User: The target is an antitoxin SocA-like Panacea domain-containing protein from Arcobacteraceae: MNIDMTKVANIILYMLHKQVKQLNDKKILIMLFLIDYNHLNFCGKKITKDKYKKSARYPEAVILSELFDIIANSEDLEEDDERIYLIQELFDYLDIEIKEKENFIELNFIKLPDEDFDESTFSKDEMKTIHKIVSLYKDFSSRNLANECFKIEEVRKTPKDEIII

The starting nanobody, numbered sequentially along its chain, is: QVQLVESGGGLVQAGGSLRLSCAASGFNFRVWRMEWYRQAPGKEREGVSYIRSVGHGTRYADSVKGRFTISRDNAKNTVYLQMNSLKPEDTAVYYCNVRVLEKGIGLQSYWGQGTQVTVSA

Computed backbone of the complex, before any changes:
């Protein structure tokens, strides 16, 4: 699976450091799309290396959405499943609180004590994109974030279930 | 089933040392972050130290930095806390903890029963 979980974890730590409100799995997935999309346009490459698929509500991260679903739904994985190692890498940096809502399960992300993002994980240009996007959207609701994604022509024009980026 | 068993606590004079052990079983020990917590009488449980599974990183609460060292032995499924230069303020029950994605159960947090450390003046 081609995803940079160290960069994913450190972007989440950066969002926590910047006090992004109610940092849940949905906000993380949408914010990562906006970060990767903007960096792709700025520098010609994504930061996290995940792929994003067109869906009805917002662009879906192909790998990270699957990992979050495994955590939220307590899915049984075989002991040799490579996805366990991606999940444990996330837990090296963060804690996750599972919250049952009336109609869905929500994941909330918690900074471990004395953890902070490691700026040396990112190039100067990557940090520029991350800072810009997090600063711009830190107070947005998940709905408003999704609406921002649909302002992007590449999102609108991509057929359902096809890769946007 | 996940089990964590702490040992090595006791009574020690200020300035002394103790080494705590946490024997772990029932999960893939080598791939998960391990943590030490403590709880003094009348206080909330607080994090003391943790050790990553990947990157081999360690972290410490400010109150114990330079005095405590966390380590792990993956061959023995054991995490350790070496406590040096102990102070009366370190008096607490010490707990080890793990969060694992457990087959058949999902994401779970497990605690040991704790080991008492008492530091006399």

Model: All structures and binding changes here come from a model's prediction for each variant, not from measurement.

User: What does R52N/V54D do in the nanobody's CDR2?

Model: Arg52 lies against the target's Asp92 and Tyr93, hydrogen-bonds to the Asp92 backbone and forms a salt bridge with Glu115. Val54 bonds to Asp92 through its backbone. The mutant is a poorer predicted binder, with no reliable placement on the target. Removing a positive charge and adding a negative one near acidic residues may be responsible, though the two changes cannot be separated.

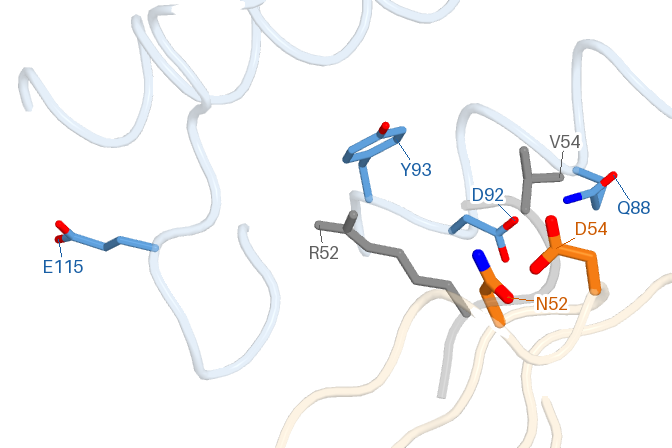
R52N/V54D near the target's Gln88, Asp92, Tyr93 and Glu115, with old side chains gray, new ones orange and target residues blue. Only one of the repeated predictions is pictured each time, with dashes for its possible hydrogen bonds; the text follows the consensus of the predictions, so the two can differ.

User: What about R99P in CDR3?

Model: Arg99 makes a salt bridge with the target's Asp95 and a hydrogen bond to the Ile96 backbone. Predicted binding is reduced, and the model cannot settle on a binding mode. Proline can make neither interaction and may also distort the loop.

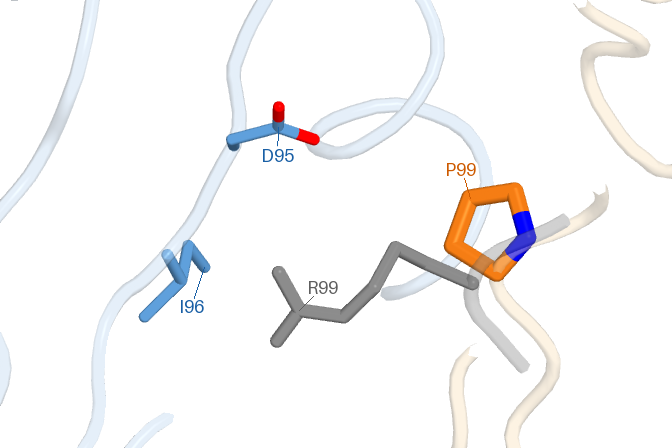
R99P with the target's Asp95 and Ile96.

User: And K103E, further along CDR3?

Model: Lys103 pairs with the target's Glu78. This mutant comes out behind in the prediction. Its position on the target is uncertain, but a glutamate would plausibly be repelled by this acidic stretch.

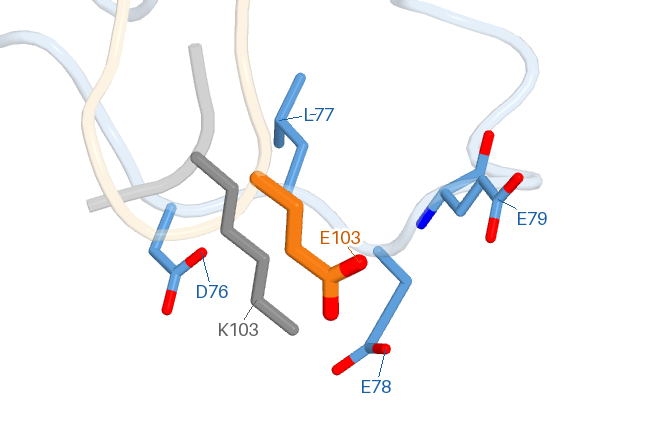
K103E beside the target's Asp76, Leu77, Glu78 and Glu79.

User: How does Y50R in CDR2 fare?

Model: Tyr50 rests against the target's Leu112, Pro113 and Glu115, hydrogen-bonding to Glu115 and the Pro113 backbone. The mutant is a better predicted binder and becomes the parent sequence. Arg50 keeps the Leu112 contact and the bond to Pro113, and now makes a salt bridge with Glu115. Adding charge attraction while still donating hydrogen bonds probably explains the gain.

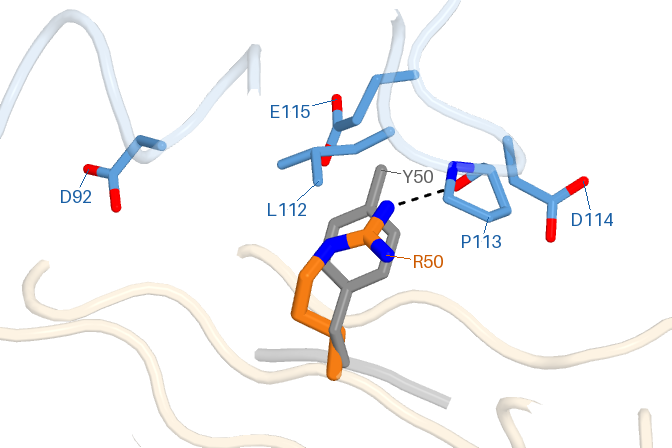
Y50R with the target's Asp92, Leu112, Pro113, Asp114 and Glu115.

User: What happens with R99F?

Model: The change replaces the arginine that engages the target's Asp95 and Ile96 backbone. It is expected to reduce affinity. Phe99 touches the target's Phe91, but that apparently cannot make up for the polar interactions, which proline also lacks.

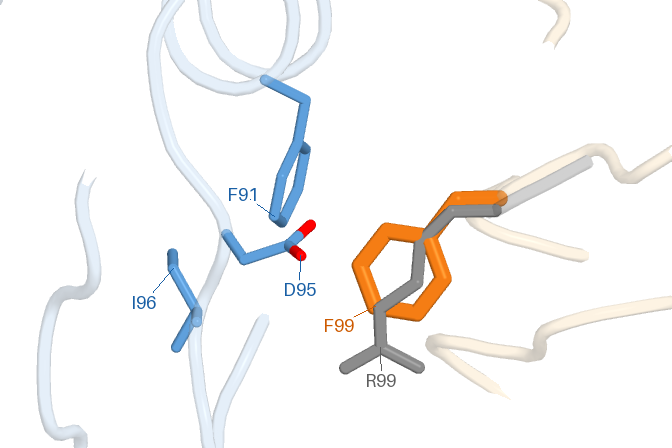
R99F with the target's Phe91, Asp95 and Ile96.

User: What does R52H do?

Model: In the current parent sequence, Arg52 contacts the target's Asp92 and Tyr93 and pairs with Glu115. Predicted binding is improved, so the change is carried forward. His52 retains both packing contacts and hydrogen-bonds to Glu115 and the Asp92 backbone. Nearby, the binder's Val54 gains contact with the target's Gln88 and a backbone bond to Asp92. The compact polar ring may seat CDR2 better while Arg50 supplies the charge.

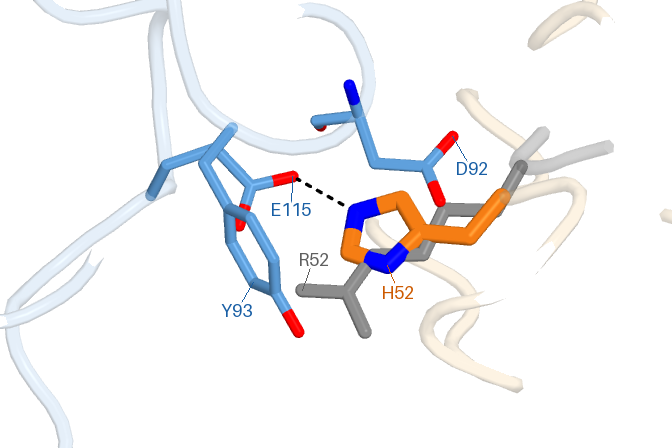
R52H among the target's Asp92, Tyr93 and Glu115.

User: And H52I at the same position?

Model: His52 combines packing against the target's Asp92 and Tyr93 with bonds to Glu115 and the Asp92 backbone. The mutant comes out far behind in the prediction. Ile52 only touches Asp92, and Val54 loses the contacts it had gained. The site seems to need hydrogen bonding, which isoleucine's side chain cannot offer.

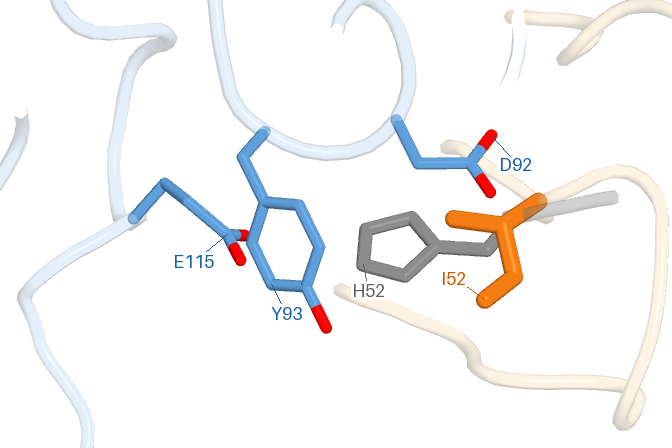
H52I among the target's Asp92, Tyr93 and Glu115.

User: What about L107A in CDR3?

Model: Leu107 sits against the target's hydrophobic Phe91, Ile96 and Ile98. Predicted binding is essentially unchanged, and the parent sequence keeps leucine. Ala107 reaches only Phe91, while the binder's Val31 and Trp32 pick up contacts with the target's Ile84 and Phe91, respectively. These may offset the loss, or the extra bulk may simply matter little.

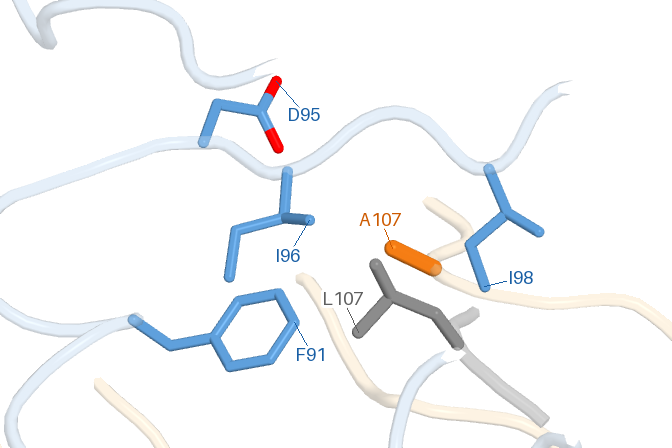
L107A with the target's Phe91, Asp95, Ile96 and Ile98.

User: How does N28R/R30D in CDR1 compare?

Model: Asn28 touches the target's Glu79, and Arg30 has no stable partner. The mutant is a much better predicted binder and becomes the parent sequence. Arg28 hydrogen-bonds to the target's Asp81 backbone, while Asp30 bonds to Tyr85 and, through its own backbone, to Gln88. The binder's Val31 and Trp32 also gain contacts with the target's Ile84 and Phe91, respectively. CDR1 seems to fit more closely along this helix, though neither change can take the credit alone.

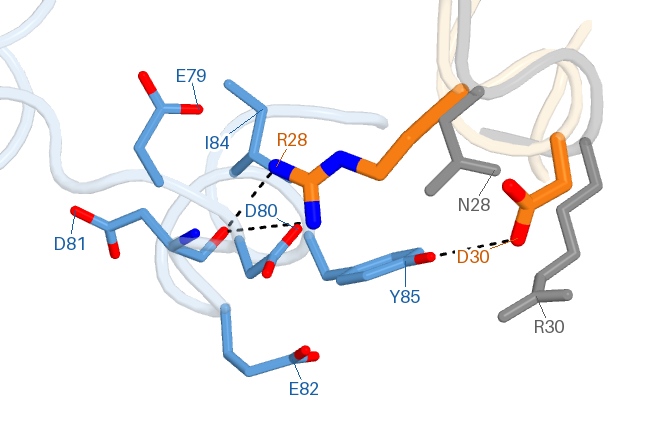
N28R/R30D with the target's Glu79, Asp80, Asp81, Glu82, Ile84 and Tyr85.

User: What does L101H do in CDR3?

Model: Leu101 nestles among the target's Ile71, Leu77 and Ile84. Predicted binding is sharply reduced. His101 instead touches Ser74 and bonds to the Ile70 backbone, and the hydrogen bonds from the binder's Arg28 and Asp30 to Asp81, Tyr85 and Gln88 disappear. A polar ring probably suits this greasy patch badly, with effects reaching CDR1.

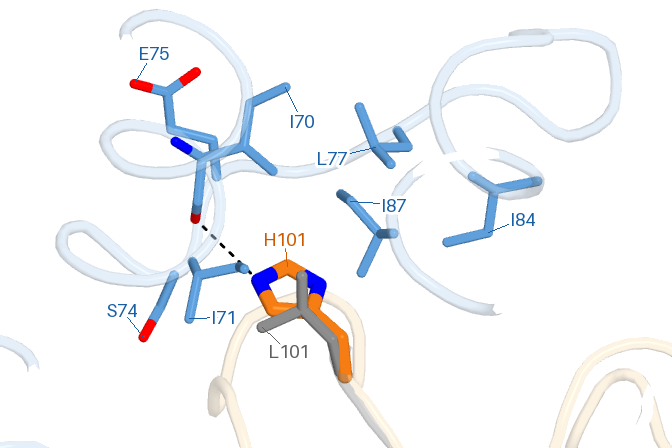
L101H with the target's Ile70, Ile71, Ser74, Glu75, Leu77, Ile84 and Ile87.

User: And G106V in the same loop?

Model: Gly106 bonds through its backbone to the target's Ser74. The change is expected to reduce affinity. Val106 only grazes Ser74 and Ile98, and CDR1 loses its bonds to the target's Asp81 and Tyr85. The loop may need glycine's small size or flexibility to approach Ser74.

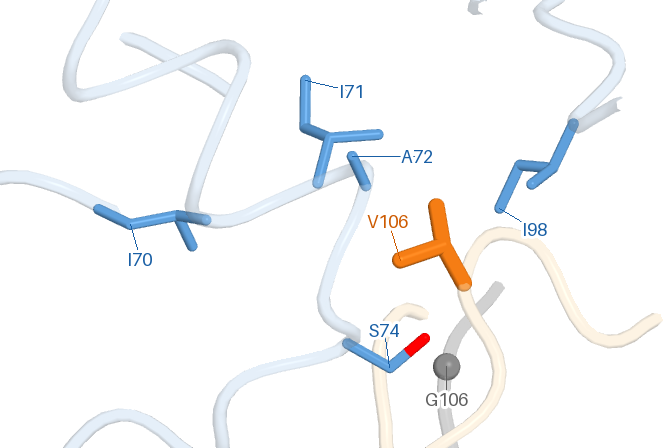
G106V with the target's Ile70, Ile71, Ala72, Ser74 and Ile98.

User: What happens with R50F?

Model: Arg50 contacts the target's Leu112, bonds to the Pro113 backbone and pairs with Glu115. The mutant is a much poorer predicted binder. Phe50 keeps only the Leu112 contact, and CDR1 loses bonds to Asp81 and Tyr85. Both tyrosine and arginine can donate hydrogen bonds here, so the missing polar group is the likely cause.

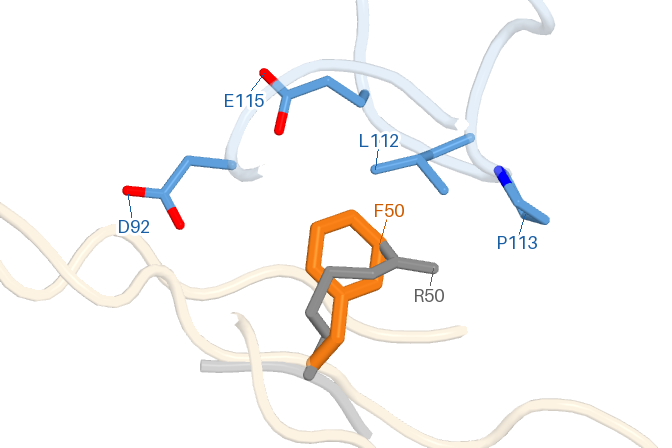
R50F with the target's Asp92, Leu112, Pro113 and Glu115.

User: What about S53D/G106R, spanning CDR2 and CDR3?

Model: Ser53 hydrogen-bonds to the target's Gln88 and Asp92, and the Gly106 backbone bonds to Ser74. This mutant comes out behind in the prediction. Asp53 places a negative charge near Asp92, Arg106 merely brushes the target's Ser74 and Glu100, and several CDR1 bonds are lost. Charge repulsion, the loss of glycine or both could be responsible.

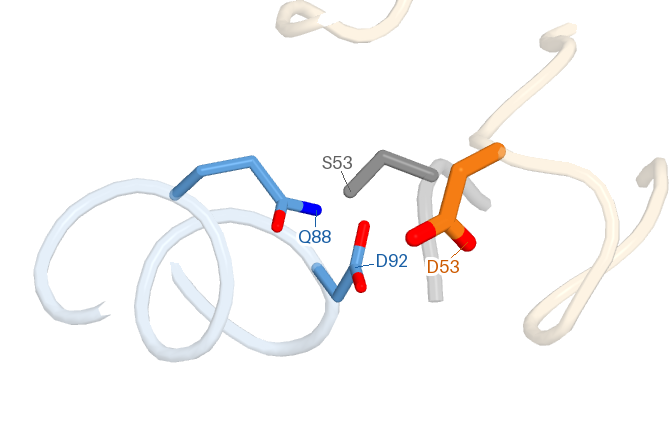
S53D with the target's Gln88 and Asp92.

User: How does R50L/H52D fare?

Model: Arg50 and His52 both engage the target's Glu115 and bond to the backbone at Pro113 and Asp92, respectively. The changes are expected to reduce affinity greatly. Leu50 touches only Leu112, and Asp52 sits against the like-charged Asp92. Salt bridges appear from the binder's Arg33 and Lys65 to the target's Asp95 and Asp114, but evidently do not compensate. The result fits the earlier signs that both positions need hydrogen-bond donors, without showing which change costs more.

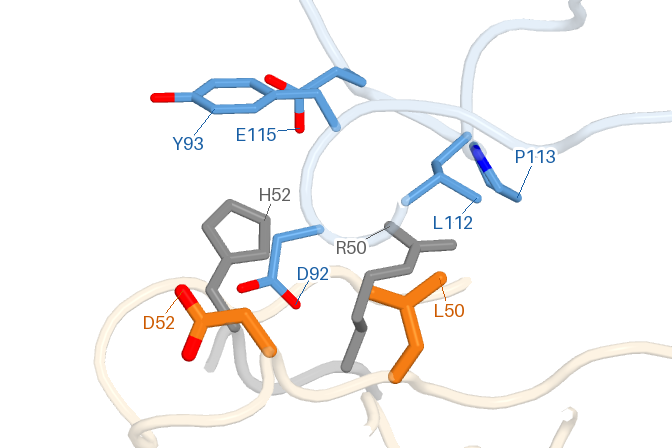
R50L/H52D with the target's Asp92, Tyr93, Leu112, Pro113 and Glu115.

User: What does R28W do?

Model: Arg28 bonds to the backbone of the target's Asp81. The mutant comes out about level in the prediction, so arginine stays. Trp28 lies against Asp80, Ile84 and Tyr85, apparently trading the hydrogen bond for packing of similar value. A positive charge therefore seems optional here.

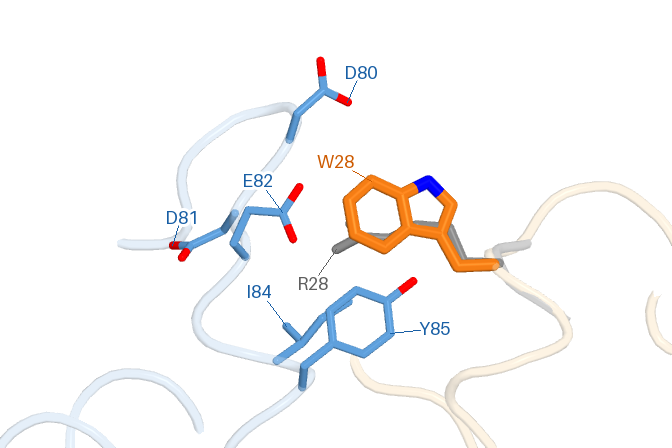
R28W with the target's Asp80, Asp81, Glu82, Ile84 and Tyr85.

User: And L101I?

Model: Leu101 contacts the target's Ile71, Leu77 and Ile84. Predicted binding is much the same, and the parent sequence is retained. Ile101 keeps Ile71 and reaches Phe91 in place of the others. Taken with the histidine result, this suggests that hydrophobic character matters more than exact shape.

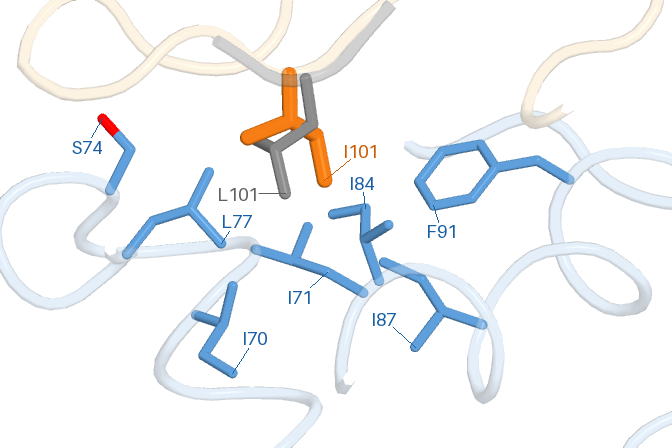
L101I with the target's Ile70, Ile71, Ser74, Leu77, Ile84, Ile87 and Phe91.

User: Which design is best overall, and what does this target want from a binder?

Model: The best carries N28R/R30D/Y50R/R52H and is a far better predicted binder than the start, with a confidently modelled interface: QVQLVESGGGLVQAGGSLRLSCAASGFRFDVWRMEWYRQAPGKEREGVSRIHSVGHGTRYADSVKGRFTISRDNAKNTVYLQMNSLKPEDTAVYYCNVRVLEKGIGLQSYWGQGTQVTVSA

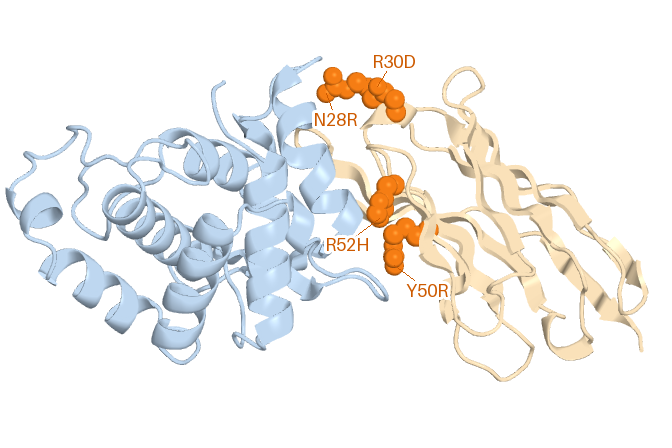
The final complex, with the target pale blue, the binder pale orange and side chains that differ from the start as orange spheres.

The predictions favor hydrogen-bond donors in CDR2, facing the target's Asp92 and Glu115. Arginine does best among the residues tried at binder position 50, and histidine at 52. Ser53 and Arg59 add to this polar network, though neither is tested alone.

In CDR1, they favor Asp30 beside the target's Tyr85 and Gln88, together with arginine or tryptophan at 28. Val31 and Trp32 cover the target's Ile84, Tyr85 and Phe91, while Arg33 bonds to its backbone at Phe91 and Leu94.

In CDR3, they favor Arg99 opposite the target's Asp95, leucine or isoleucine at 101 against the patch around Ile71, lysine over glutamate at 103, and glycine at 106 near Ser74. Position 107 tolerates alanine.

They disfavor purely hydrophobic side chains at binder positions 50, 52 and 99, a polar ring at 101 and added bulk at 106. Every mutant that adds an acidic residue at 52, 53, 54 or 103 also falls behind in the prediction, although only K103E tests such a change alone.